Shaping a minibinder for a polar site on a bacterial phosphatase

A surface crowded with charges and histidines is awkward to bind, because each polar group taken out of water needs a new partner. This site on a protein-tyrosine-phosphatase from Bacteroidota mixes such groups with patches of aromatic and aliphatic side chains, so a binder has to match both shape and hydrogen bonding.

The target, possibly one domain of the protein, is: MFSFFKKTRPLGSYRFLGTDFHSHLLPGIDDGAKDMADSLRLIRRLADMGFTRLITTPHIMADLYPNTPEAILAKRDEVRKAMQEAGISLPLDAAAEYLMDEGFEALLETGNLLALPGNRVLVEMSFISEPPKLDAYLFRLQTKGYRPVLAHPERYLFLRERMSRYQELRERGCEFQLNLLSLTGYYGKPTRENALALLKAGLIDYAASDLHHDRHAERLEAALQDPGIAKALGQATLRNDTL

The starting minibinder, 66 residues forming two helices joined by a loop, is: MSLKERIKKEIVKALKEIMRPFIDELYTLINWGNPDDDGKKLQRDILIAMAKIKAVNDAIEAVRSA

Co-folded model of the target and the binder:
Amino acid sequence: MFSFFKKTRPLGSYRFLGTDFHSHLLPGIDDGAKDMADSLRLIRRLADMGFTRLITTPHIMADLYPNTPEAILAKRDEVRKAMQEAGISLPLDAAAEYLMDEGFEALLETGNLLALPGNRVLVEMSFISEPPKLDAYLFRLQTKGYRPVLAHPERYLFLRERMSRYQELRERGCEFQLNLLSLTGYYGKPTRENALALLKAGLIDYAASDLHHDRHAERLEAALQDPGIAKALGQATLRNDTL
Amino acid sequence: MSLKERIKKEIVKALKEIMRPFIDELYTLINWGNPDDDGKKLQRDILIAMAKIKAVNDAIEAVRSA
Repeated sequence: MFSFFKKTRPLGSYRFLGTDFHSHLLPGIDDGAKDMADSLRLIRRLADMGFTRLITTPHIMADLYPNTPEAILAKRDEVRKAMQEAGISLPLDAAAEYLMDEGFEALLETGNLLALPGNRVLVEMSFISEPPKLDAYLFRLQTKGYRPVLAHPERYLFLRERMSRYQELRERGCEFQLNLLSLTGYYGKPTRENALALLKAGLIDYAASDLHHDRHAERLEAALQDPGIAKALGQATLRNDTL
Repeated sequence: MSLKERIKKEIVKALKEIMRPFIDELYTLINWGNPDDDGKKLQRDILIAMAKIKAVNDAIEAVRSA
């Protein structure tokens, strides 16, 4: 009876996740933070939401954001210095969000990807359609010792209502990272419904903010007061603490 | 590389340059669009951007298959 009572309360904090490992906090490097002031403000908001560690993941996309691991890490160091000067003690590290396209195929050949802890590589797909070589990319990532983590699987509407394809991807070794904003309805009702279905099916391994800007932060803050979101996340065994 | 293959590569390169602003537009809409301002217009604009990208991708595929 009393454990049932806990499921109707709001989250209050993201402390139970610990690490937020999907965000766009490095200034001027992609479609996230525009300058250092934006970076520091968004970092403070994530800290105030209860996250205890940040691993930011700027885009690596050959055609739009041709970032390199070296450039990302250099920008991380600049932000770390600014955080120290501003009295922000929250740990910050960096990895990348790779678009799985032809440009990624070339990067995969080198075997030198900017990974999350545990050799996890955060990947995304085009929102238009599944890449034809998806299964091959997942296989090759794993033969090189990486653990593929698919970002925001709920946002790919071409997979909506195709639960067997999600299960197949997991059988191929792919883990899933839910975008917390999807539960708020920020990306629309079909995406929210898909997020709820994936949580209920036990297919979600991680949750993260995918924070780009202040309107995202407002929605993430409001979500802490929503018992429906707390209930939805309670259906999953999230493993952010293994990072 | 044959002349045919070189021509195909140049056409694909040009198509990708045409596609780049559509990809930029899509990412702006999906990550920066304000669903609270005019959510129906936002969704229509997203669908249009996706259709533009798909059309160019189909053209790239046709060139590569020729």

All structures and outcomes here are computed predictions; none comes from an experiment. Each step alters the best design so far, the incumbent, and is judged against it.

We begin with p.Asn31Ser, which is strongly disfavored by the calculation. Near the end of helix 1, the binder's Asn31 hydrogen-bonds to the target's Asp31 and Arg155 and rests against His212, while its backbone bonds to target His213 and His216. With serine, the binder cannot be placed reliably. The shorter side chain probably fails to span those partners, and asparagine stays.

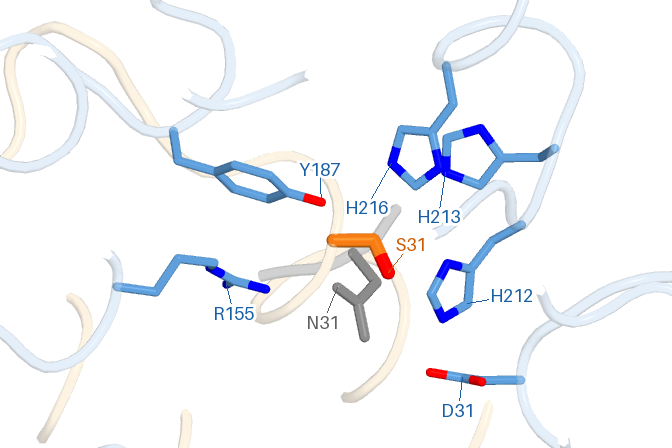
The p.Asn31Ser swap, with the old side chain gray, the new one orange, and target residues including Asp31, Arg155 and His212 blue. Dashes in these pictures mark polar contacts in a single prediction; the discussion ignores those that don't recur across predictions.

With p.Lys16His + p.Asp36Trp, predicted binding is much weaker. Binder Lys16, on helix 1, forms a salt bridge with target Glu102, and binder Asp36, in the loop, forms one with target Arg219. The variant removes both charges, has no dependable binding geometry and is dropped. The lost ion pairs are a plausible cause, but neither swap can be blamed individually.

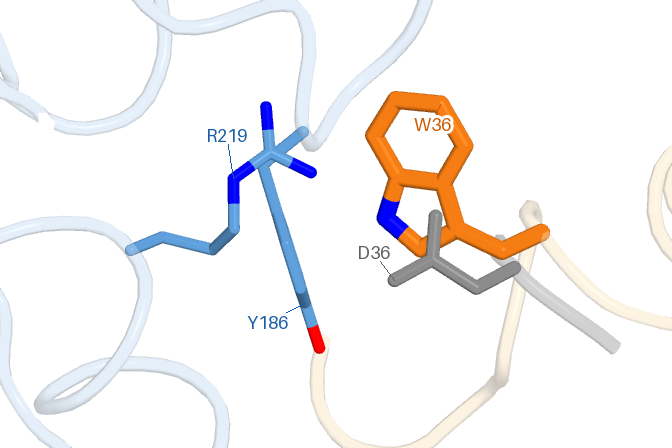
The p.Asp36Trp swap beside target Tyr186 and Arg219.

The loop swap p.Asn34Asp ranks worse. Asparagine lies against target Arg215, and aspartate keeps that contact while adding a salt bridge to it. This looks like a gain, so the contacts do not explain the result. The starting design remains the incumbent.

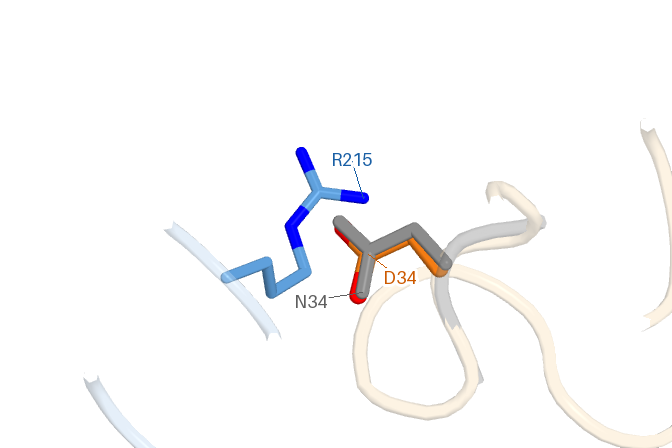
The p.Asn34Asp swap beside target Arg215.

Reversing a charge on helix 1 with p.Lys13Glu is predicted to be harmless, leaving the ranking about level. Neither side chain makes a lasting contact with the target, which presumably explains the indifference. The swap is not kept.

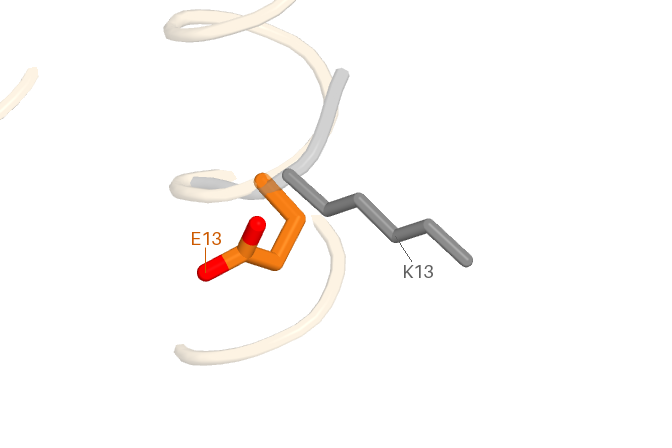
The p.Lys13Glu swap, with no target residue near enough to draw.

The pair p.Tyr27Gln + p.Trp32Gln ranks far worse. On helix 1, binder Tyr27 lays its ring against target His59 and Met61 and hydrogen-bonds to Glu124. Binder Trp32 leans on target Lys34 and His213, bonds to the backbone of target Asp31, and uses its own backbone to bond to Arg215. With glutamines, no convincing complex emerges. They can hydrogen-bond but likely cannot replace the broad ring surfaces, though this step does not separate the two losses. Both aromatics stay.

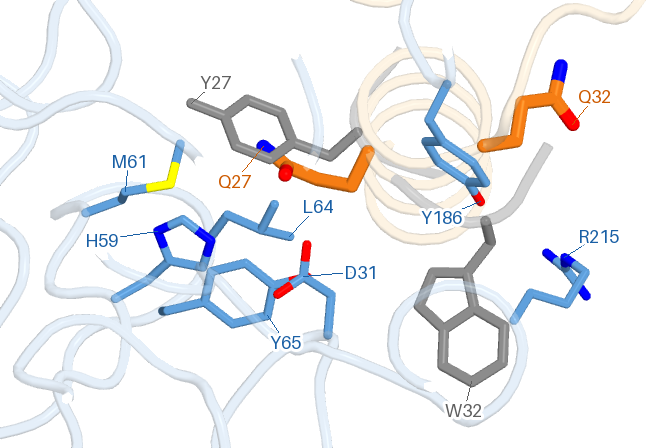
The p.Tyr27Gln + p.Trp32Gln swaps among target residues including Asp31, His59, Met61 and Arg215.

Next, p.Asp24His is favored by the calculation. Both side chains at this helix 1 position touch target Leu64, and binder Tyr27 now also meets target Phe127. A largely neutral ring is probably a better neighbor for leucine than a carboxylate that prefers to stay hydrated. The His24 design becomes the incumbent.

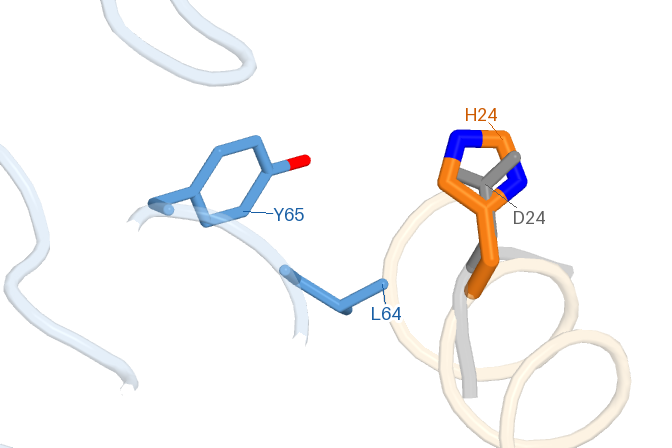
The p.Asp24His swap beside target Leu64 and Tyr65.

On that background, p.Asn31Tyr is predicted to be harmful. Tyrosine preserves the hydrogen bond to target Arg155, the contact with His212 and the backbone bonds. It adds packing against target Phe127, Arg155 and Tyr187, and bonds to the target's Asp210 in place of its Asp31. Meanwhile, binder Ile30 loses a backbone hydrogen bond to Arg155. The larger ring seems to fit at the expense of the surrounding polar network, and it is not kept.

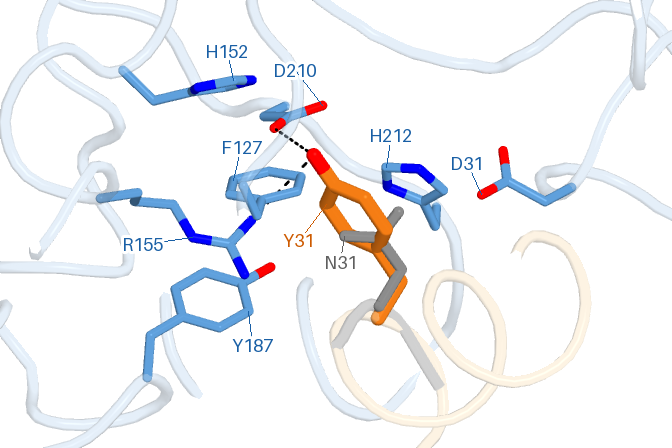
The p.Asn31Tyr swap among target residues including Asp31, Phe127, Arg155, Tyr187 and Asp210.

At the same position, p.Asn31Lys makes predicted binding far weaker. Asparagine's network gives way to a complex too uncertain to interpret. Lysine might in principle pair with target Asp31, but it is long, cannot accept a hydrogen bond, and would bring positive charge near target Arg155.

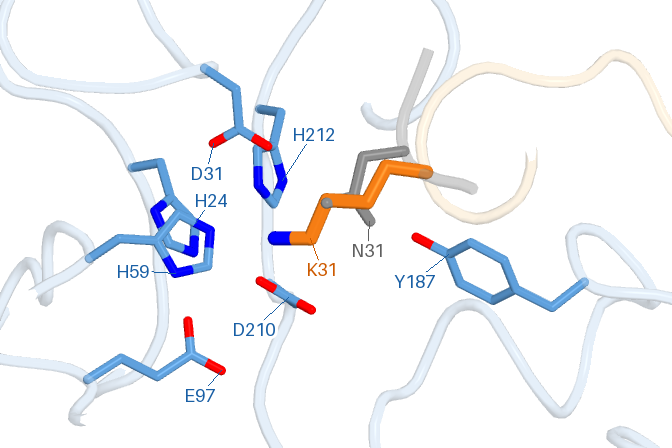
The p.Asn31Lys swap among target residues including Asp31, His59, Glu97, Asp210 and His212.

The calculation also heavily disfavors p.Asn31Met, again without settling on an arrangement for the binder. Methionine offers bulk but little hydrogen bonding. Taken together, the variants suggest that this position needs a side chain that can both donate and accept at the proper distance: serine falls short, and tyrosine reaches partly different partners. Asn31 remains.

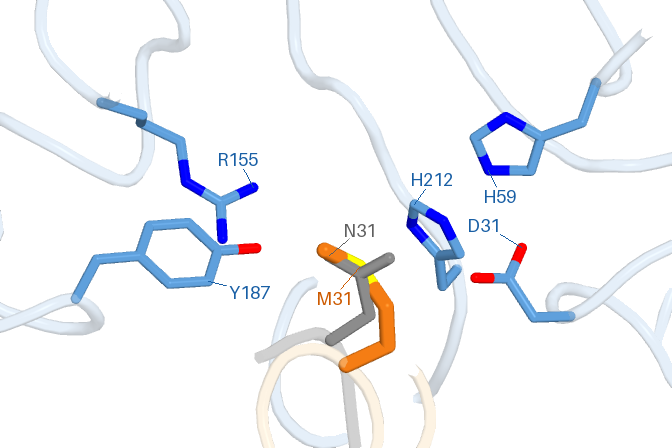
The p.Asn31Met swap among target Asp31, His59, Arg155, Tyr187 and His212.

Removing a helix 1 side chain with p.Arg20Gly is predicted to be very harmful. Binder Arg20, which bonds to the backbone of target Asp63 in the starting model, only grazes Asp63 and Leu64 in the incumbent, and glycine makes no persistent contact. So small a loss hardly explains so large an effect. Glycine's flexibility may destabilize the helix that carries most of the interface. Arginine stays.

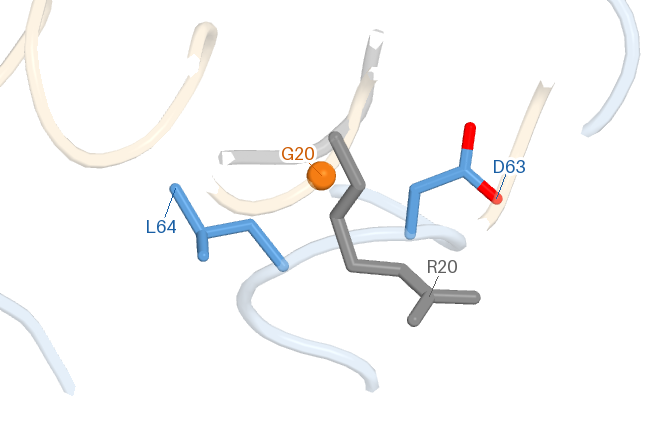
The p.Arg20Gly swap beside target Asp63 and Leu64.

The swap p.Tyr27Phe, which deletes just a hydroxyl, ranks worse. The ring still sits against target His59 and Met61, but the hydrogen bond to Glu124 and the contact with Phe127 disappear, as does the backbone bond from binder Ile30 to target Arg155. The hydroxyl probably both satisfies the glutamate and helps position the ring. Tyrosine is retained.

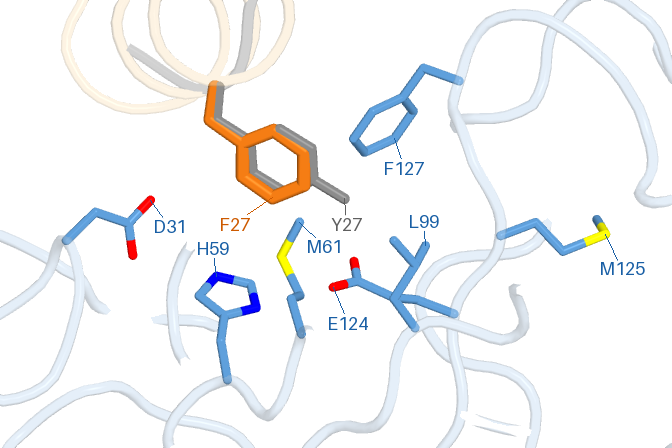
The p.Tyr27Phe swap among target residues including His59, Met61, Glu124 and Phe127.

Predicted binding is stronger with p.Ile30Leu + p.Ile53Val. On helix 1, Leu30 keeps isoleucine's contact with target Phe127 and its backbone bond to Arg155; on helix 2, Val53 still touches target Ile128. The gains over the incumbent lie nearby, where binder Met50 meets Phe127 and binder Lys54 meets Ile128. The reshaped side chains may let helix 2 settle more snugly on this hydrophobic patch. Neither swap can be credited alone, and both are carried forward.

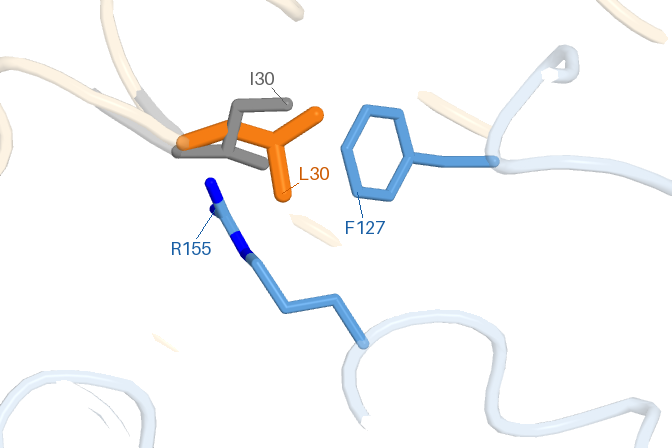
The p.Ile30Leu swap beside target Phe127 and Arg155.

At the end of helix 1, p.Trp32Tyr is disfavored by the calculation. Tyrosine retains the bonds to the target's Asp31 backbone and Arg215, along with the His213 contact. It adds a bond to the backbone of target Gly32 and touches target Asp31 and His212, but gives up target Lys34. Perhaps the wider indole lying against that lysine is worth more than the additions. Tryptophan stays.

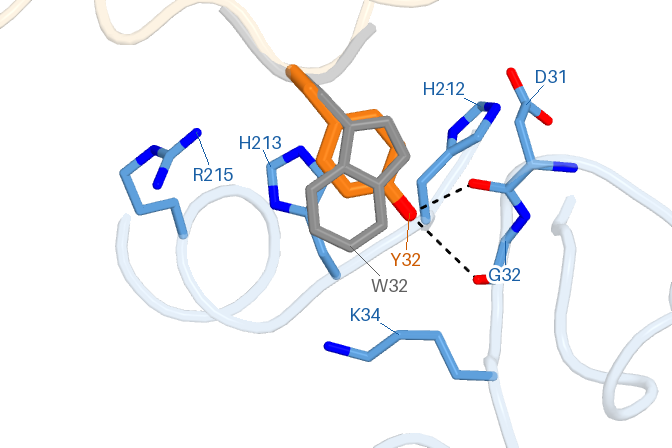
The p.Trp32Tyr swap among target residues including Asp31, Gly32, Lys34 and His213.

The swap p.Met19Arg is predicted to be helpful. Methionine at this helix 1 position has no consistent partner on the target, whereas arginine forms a salt bridge with target Asp63. Binder Ile23 also comes to rest against target Asp63 and Leu64, suggesting that the ion pair draws this stretch of helix closer. Arg19 joins the incumbent.

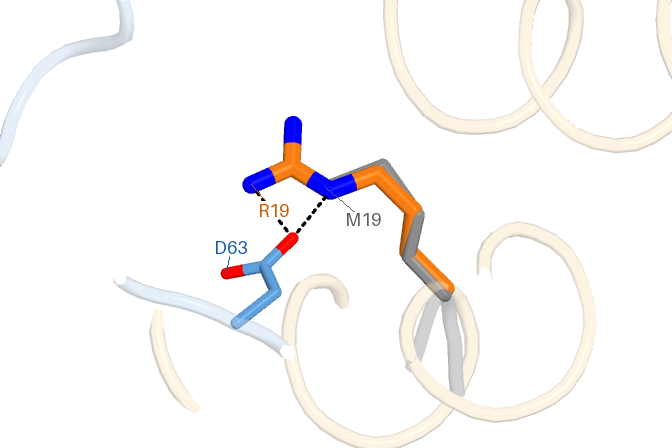
The p.Met19Arg swap beside target Asp63.

Tried on this incumbent, p.Asn34Asp ranks about the same. As before, aspartate keeps asparagine's contact with target Arg215 and adds a salt bridge. The bridge brings no predicted benefit in either background, possibly because the cost of dehydrating the charges offsets their attraction. Asn34 is kept.

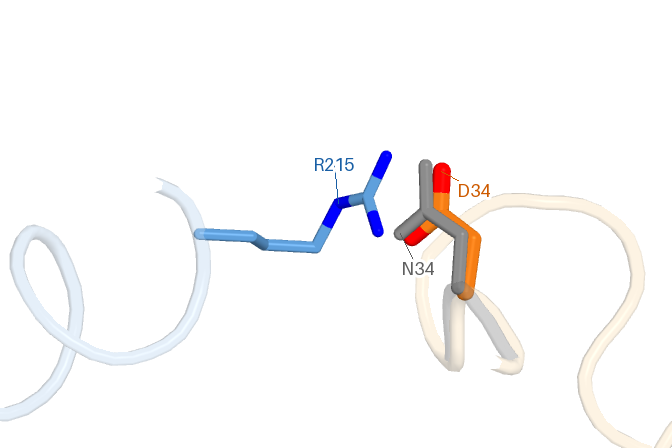
The p.Asn34Asp swap with target Arg215.

The best design overall carries p.Met19Arg + p.Asp24His + p.Ile30Leu + p.Ile53Val. It ranks far better than the start, and its interface is predicted with confidence.

Its sequence is: MSLKERIKKEIVKALKEIRRPFIHELYTLLNWGNPDDDGKKLQRDILIAMAKVKAVNDAIEAVRSA

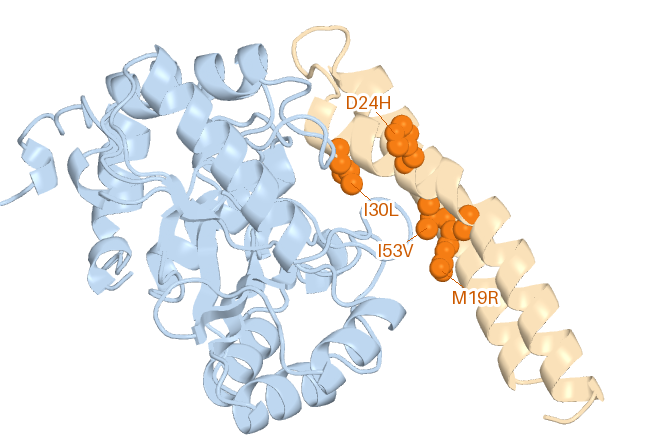
The whole final complex, with the target pale blue, the binder pale orange, and side chains that differ from the start as orange spheres.

The predictions favor a binder anchored by the end of helix 1: Asn31 bridging the target's Asp31 and Arg155, Tyr27 offering its hydroxyl to target Glu124, and Trp32 covering target Lys34 and His213. Beside this core, they favor aliphatic side chains against target Phe127 and Ile128, with Leu30 and Val53 preferred as a pair, histidine over aspartate at binder position 24 next to target Leu64, and arginine at position 19 to meet target Asp63. They also support keeping binder Arg20, and keeping Lys16 and Asp36, tested only together, opposite target Glu102 and Arg219.

They argue against glycine at position 20, against shorter, bulkier, cationic or nonpolar replacements for Asn31, and against even conservative aromatic exchanges at positions 27 and 32. Extra contacts alone are a poor guide here, since the predicted gains come from preserving the polar core and refining the packing and charge around it.